# Mutations at the interface of a nanobody with a DUF551 protein

The target is a DUF551 domain-containing protein from Bacillota.

Target sequence: MSGEMMQFPNNMKQFLDKYSFLDKERIYTNGSLLIPTFRAEQALEHYVPKWNSINNGLPCMELVYESSFNNNYESKNVLIQTKRDEIYSAYCVKTVYKDMKFKEKINWYTHGTGGRKMKVMSKIVAWMPLPELYTGE

Starting nanobody, numbered sequentially along the chain: QVQLVESGGGLVQAGGSLRLSCAASGSTISNYDMGWYRQAPGKERELVAAIIVLIGEIYYADSVKGRFTISRDNAKNTVYLQMNSLKPEDTAVYYCAAHNNAIRSEYWGQGTQVTVSS

All structures and binding changes described here are computed predictions, unconfirmed by measurement.

## The CDR loops around target Phe69

The first step gives the binder phenylalanine in place of Met34, tryptophan in place of His99 and serine in place of Asn101. Met34 grazes target Phe69, while His99 hydrogen-bonds to target Tyr65, Ser67 and Asn70, and Asn101 to target Asn70 and Asn72. Predicted affinity decreases, so the starting design remains the template, the best design so far. Trp99 bonds to target Ser68 instead and Ser101 merely rests against target Tyr65, suggesting that the lost polar network matters.

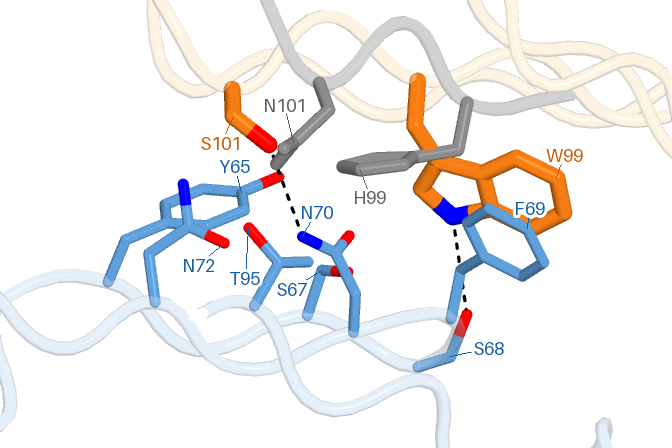
Binder Trp99 and Ser101 (orange) and the old side chains (gray), with target Tyr65, Ser68, Phe69 and Asn70 (blue). In every panel, a dashed line is a polar contact in that particular model; the text counts only contacts that most of the models share.

Step two puts aspartate in place of Glu57, which pairs with target Lys103, and serine in place of Tyr59, which contacts target Asp99 and Met100. Predicted affinity is about the same, and the template stays. Asp57 pairs with target Lys101, and Ser59 bonds to target Asp99 and the Met100 backbone, probably an even exchange of polar contacts.

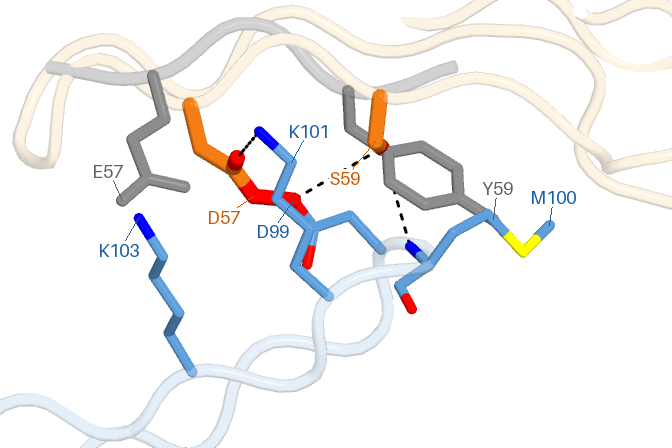
Binder Asp57 and Ser59 with target Asp99, Met100, Lys101 and Lys103.

Step three introduces tryptophan in place of Asp33 and tyrosine in place of Met34, both beside target Phe69, and phenylalanine in place of Tyr59, which bonds to the target's Asp99 backbone. The calculation strongly disfavors the variant and cannot place it reliably. Crowding near the target's ring or loss of the Tyr59 hydroxyl could be responsible.

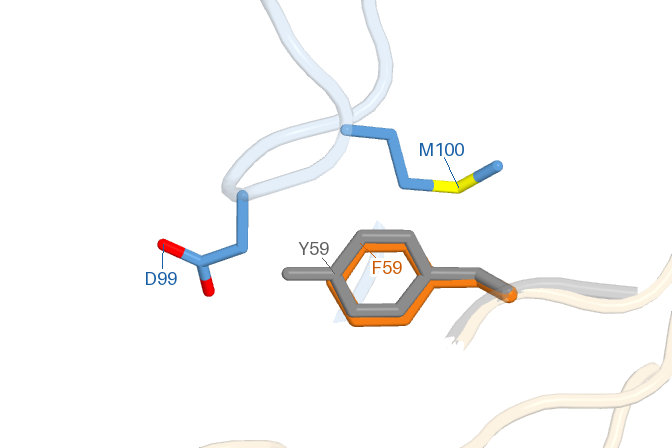
Binder Phe59, overlaid on the template's pose, with target Asp99 and Met100.

Step four has tryptophan in place of Leu54, which lies against target Thr95, Tyr97 and Lys105, and methionine in place of Asn101, the partner of target Asn70 and Asn72. These mutations are expected to hurt greatly. No dependable complex emerges, but methionine cannot reproduce the amide's hydrogen bonds, and tryptophan may be too bulky.

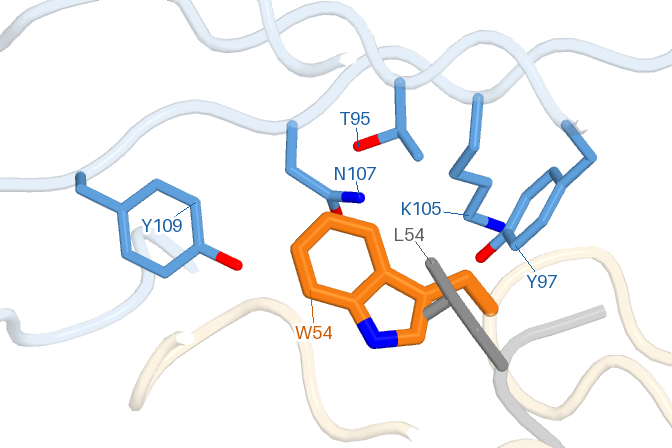
Binder Trp54 with target Thr95, Tyr97 and Lys105.

Step five puts valine in place of Met34, at the fringe of target Phe69, and aspartate in place of Ala102, which has no lasting contact. Predicted affinity increases, and both mutations enter the template. Val34 stays peripheral, while Asp102 just reaches target Lys117. Charge attraction may contribute, though such faint contacts do not fully explain the gain.

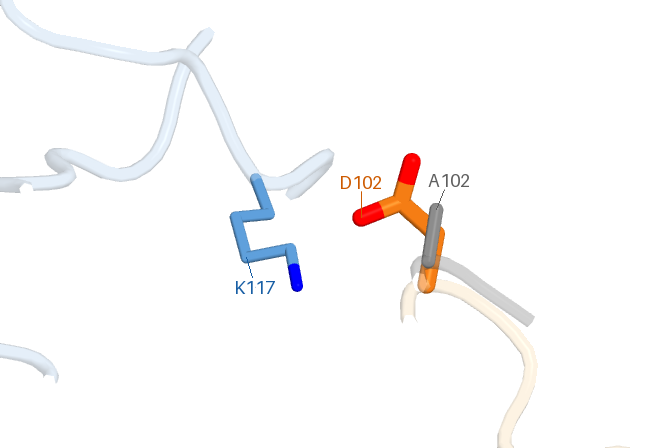
Binder Asp102 with target Lys117.

Step six introduces glutamine in place of Asp33, which sits against target Phe69, and proline in place of Ala98, which only brushes it. Predicted affinity decreases sharply, leaving no trustworthy binding geometry. Proline may distort the base of CDR3, or the longer glutamine may fit poorly.

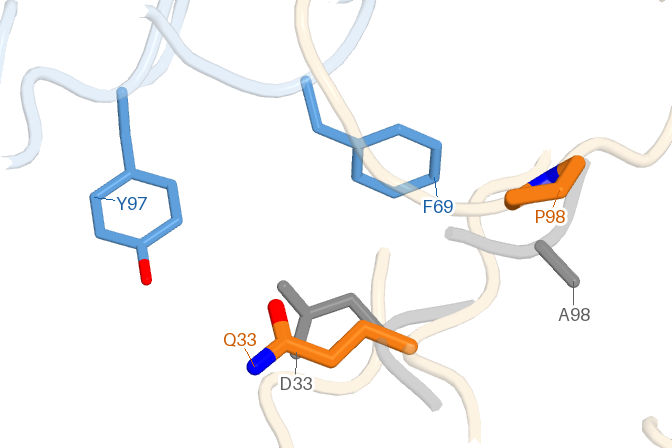
Binder Gln33 and Pro98, overlaid on the template's pose, with target Phe69 and Tyr97.

## CDR3 and the target strand at Tyr65

Step seven combines proline in place of Gly56, asparagine in place of His99 and lysine in place of Ser105. Gly56 has no stable contact, His99 bonds to target Tyr65, Ser67 and Asn70, and Ser105 skims target Tyr65. The combination is favored by the calculation and becomes the template. Asn99 keeps the bonds to target Tyr65 and Ser67, and the backbone of binder Lys105 gains one to that tyrosine. CDR3 may sit better against the strand, while Pro56, still without a partner, may stiffen CDR2.

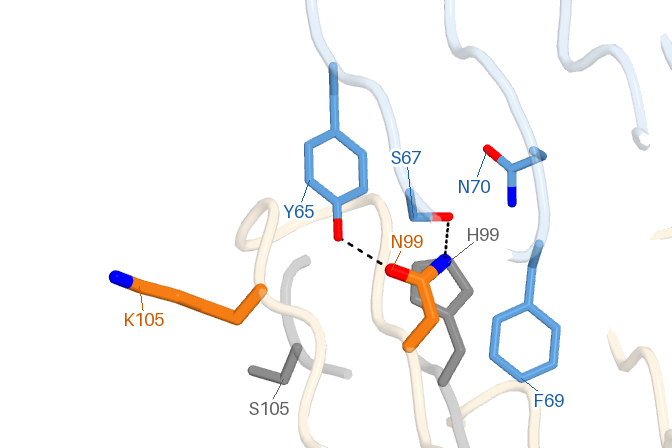
Binder Asn99 and Lys105 with target Tyr65, Ser67, Phe69 and Asn70.

Step eight has threonine in place of Leu54, tryptophan in place of Ile55 and tyrosine in place of Arg104. Leu54 touches target Thr95 and Lys105, Ile55 touches target Tyr97 and Lys103, and Arg104 covers target Val64 and Tyr65 while forming a salt bridge with Glu74. Predicted affinity is essentially unchanged, and the template is retained. Tyr104 hydrogen-bonds to target Asn72 and Glu74, plausibly replacing the salt bridge, while Trp55 reaches target Met100 as Thr54 loosens its contacts.

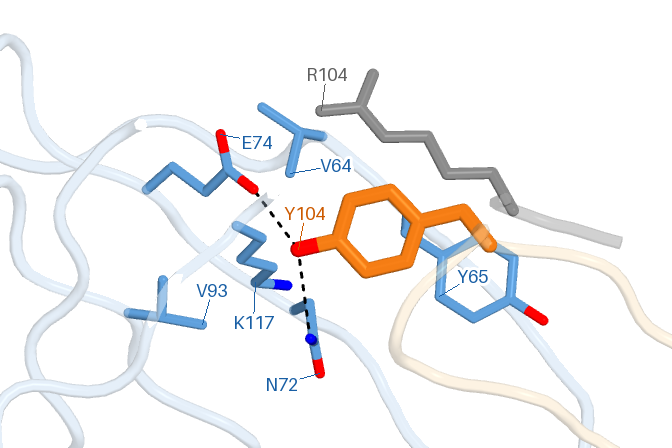
Binder Tyr104 with target Val64, Tyr65, Asn72 and Glu74.

Step nine restores methionine in place of Val34, near target Phe69, along with histidine in place of Asn99 and serine in place of Lys105, both currently bonded to target Tyr65. The reversal is expected to hurt. His99 regains its bond to target Asn70, but the backbone bond from binder position 105 disappears, as does the bond from binder Tyr37 to the target's Ser68 backbone. These main-chain bonds may be worth more, although no mutation is isolated.

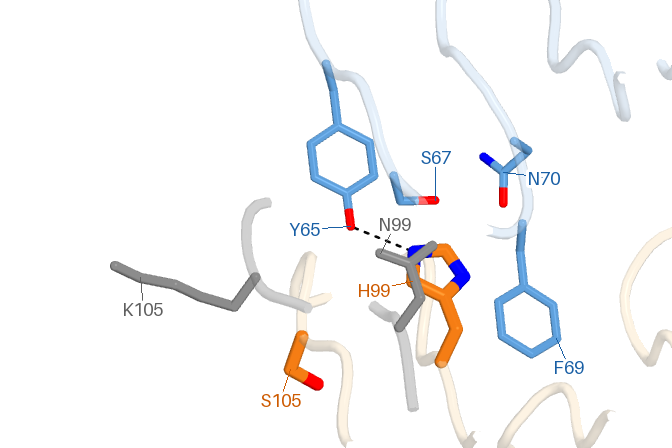
Binder His99 and Ser105 with target Tyr65, Ser67, Phe69 and Asn70.

## Contacts with target Glu74 and Ser68

Step ten puts arginine in place of Ala50, which scarcely meets target Phe69, and valine in place of Arg104, the partner of target Glu74. The calculation heavily disfavors the pair and gives no credible complex. Valine cannot form the salt bridge, and arginine may not fit the space around alanine.

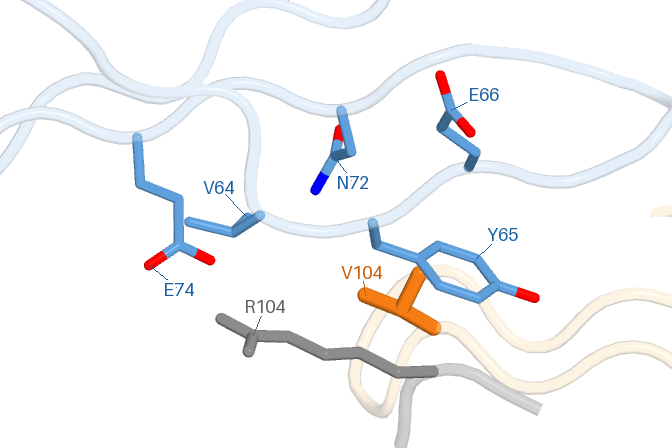
Binder Val104, overlaid on the template's pose, with target Val64, Tyr65 and Glu74.

Step eleven introduces phenylalanine in place of Asp33, tryptophan in place of Tyr59 and leucine in place of Arg104, whose partners include target Phe69, Asp99 and Glu74, respectively. Predicted affinity decreases steeply. The new contacts are uncertain, but these more hydrophobic side chains probably sacrifice polar interactions across the site.

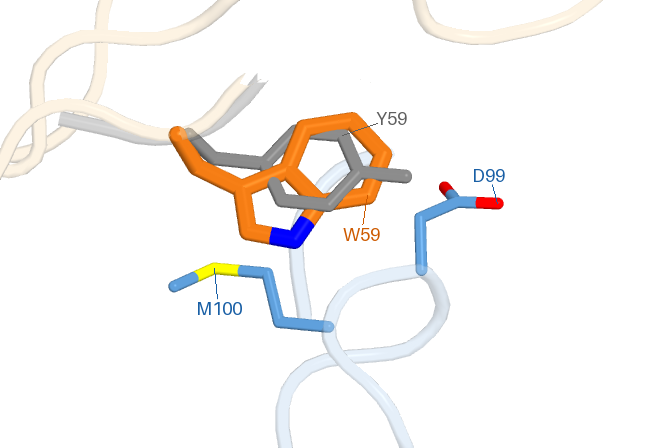
Binder Trp59, overlaid on the template's pose, with target Asp99 and Met100.

Step twelve has isoleucine in place of Arg104, which pairs with target Glu74, and asparagine in place of Glu106, which bonds to target Ser68 and, through its backbone, to Tyr65. The mutations are expected to hurt severely, and the binder's position is unresolved. Isoleucine offers no charge, and asparagine may be too short to hold the target's serine.

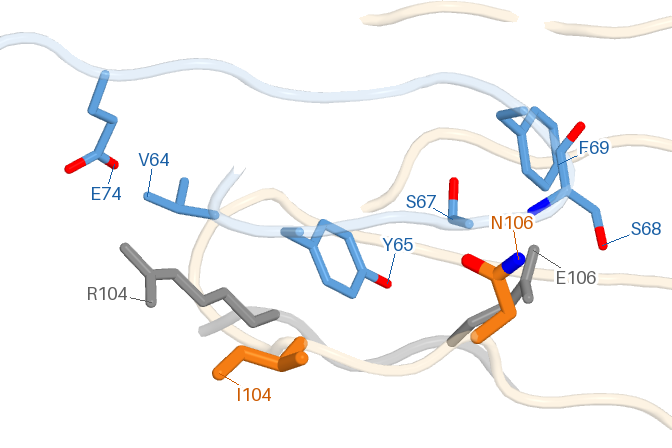
Binder Ile104 and Asn106, overlaid on the template's pose, with target Tyr65, Ser68 and Glu74.

Step thirteen puts methionine in place of Leu54, beside target Thr95 and Lys105, and proline in place of Glu106, bonded to target Tyr65 and Ser68. This variant is strongly disfavored by the calculation, with no reliable structure to inspect. Proline lacks both the carboxylate and a backbone amide hydrogen, making it the likelier cause.

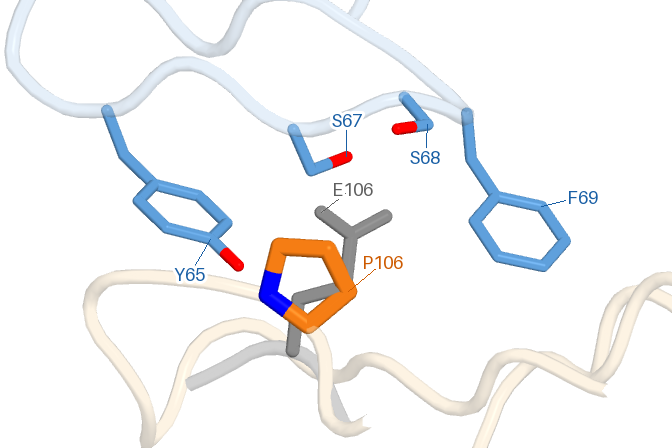
Binder Pro106, overlaid on the template's pose, with target Tyr65, Ser67, Ser68 and Phe69.

## The surface around target Asn70 and Asn72

Step fourteen combines aspartate in place of Tyr59 with arginine in place of both Asn100 and Asn101. Tyr59 contacts target Asp99 and Met100, Asn100 grazes target Tyr65, and Asn101 bonds to target Asn70. Predicted affinity decreases greatly, and the docking is uncertain. Asp59 may repel target Asp99, and the arginines may overfill a surface suited to small amides.

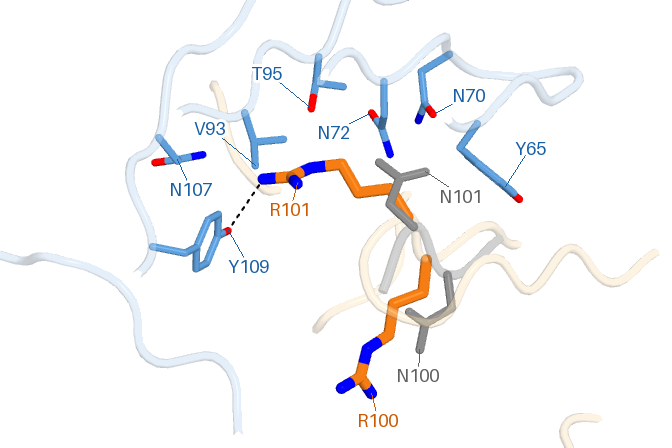
Binder Arg100 and Arg101 with target Tyr65, Asn70 and Asn72.

Step fifteen has tyrosine in place of Asn100, at the edge of target Tyr65, and glutamine in place of Asn101, which touches target Tyr65, Asn70 and Asn72. The pair is expected to hurt badly. Tyr100 finds no stable partner, Gln101 bonds to target Asn72 and Thr95 rather than Asn70, and binder Glu106 loses its backbone bond to target Tyr65. The larger residues may displace CDR3.

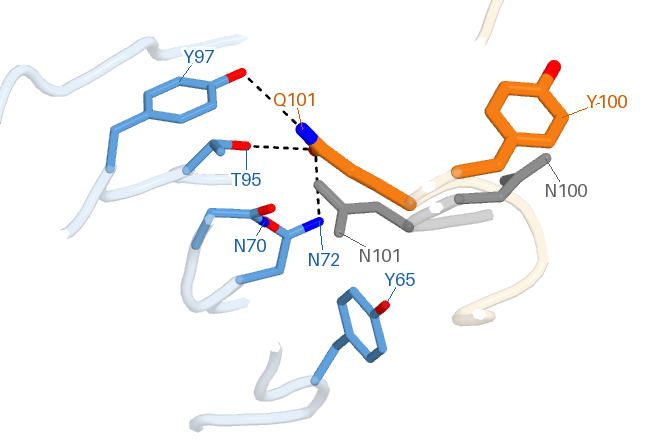
Binder Tyr100 and Gln101 with target Tyr65, Asn70, Asn72 and Thr95.

## Packing near target Phe69 and Tyr97

Step sixteen puts isoleucine in place of Ala97, against target Phe69, and tryptophan in place of Arg104, which spans target Val64, Tyr65 and Glu74. The calculation disfavors the change. Both residues keep those neighbors, but Trp104 forms neither a salt bridge nor a hydrogen bond with target Glu74, suggesting that covering this acid is insufficient.

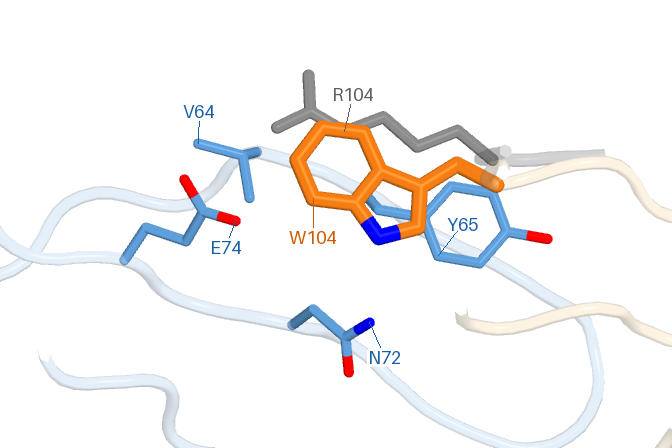
Binder Trp104 with target Val64, Tyr65, Asn72 and Glu74.

Step seventeen introduces valine in place of Ile52, which lies against target Tyr97 and Met100, and leucine in place of Ile58, which has no persistent contact. The mutations are expected to help and are kept. Val52 retains those neighbors and adds target Phe102, which Leu58 lightly touches. The smaller valine may let that ring settle against CDR2, although the two effects cannot be separated.

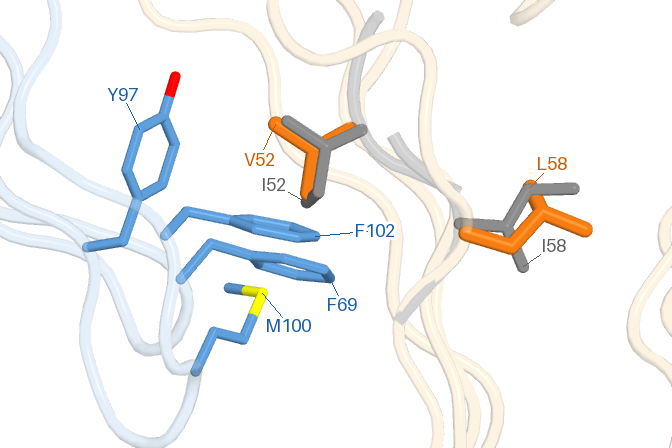
Binder Val52 and Leu58 with target Phe69, Tyr97, Met100 and Phe102.

## The whole interface

The best design, with predicted affinity far above the start, carries Val34, Val52, Pro56, Leu58, Asn99, Asp102 and Lys105.

Final sequence: QVQLVESGGGLVQAGGSLRLSCAASGSTISNYDVGWYRQAPGKERELVAAIVVLIPELYYADSVKGRFTISRDNAKNTVYLQMNSLKPEDTAVYYCAANNNDIRKEYWGQGTQVTVSS

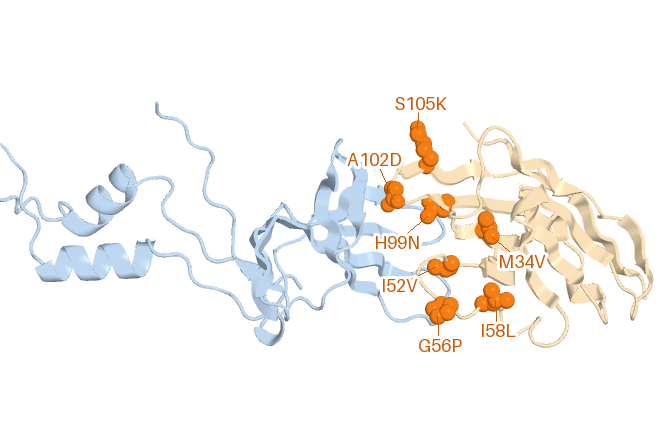
The final complex, with the target pale blue, the binder pale orange and the mutated side chains as orange spheres.

Because mutations always come in groups, preferences at single positions are inferences. The predictions favor a polar CDR3 along target Tyr65: asparagines at binder positions 99 and 101, backbone hydrogen bonds from 105 and 106, glutamate at 106 for target Ser68, and aspartate at 102, which forms a salt bridge with target Lys117 in the final model. Binder position 104 appears to need a long side chain that bonds to target Glu74, as arginine and tyrosine do.

Around target Phe69, the predictions favor retaining binder Asp33, Tyr37 and the small Ala50 and Ala97. The target's Tyr97 to Phe102 segment suits compact hydrophobic packing from binder position 52 and a hydroxyl-bearing residue at 59. The combinations to avoid, by these predictions, add bulk around target Phe69, put proline at binder position 98 or 106, replace binder Asn101, or leave target Glu74 without a polar partner.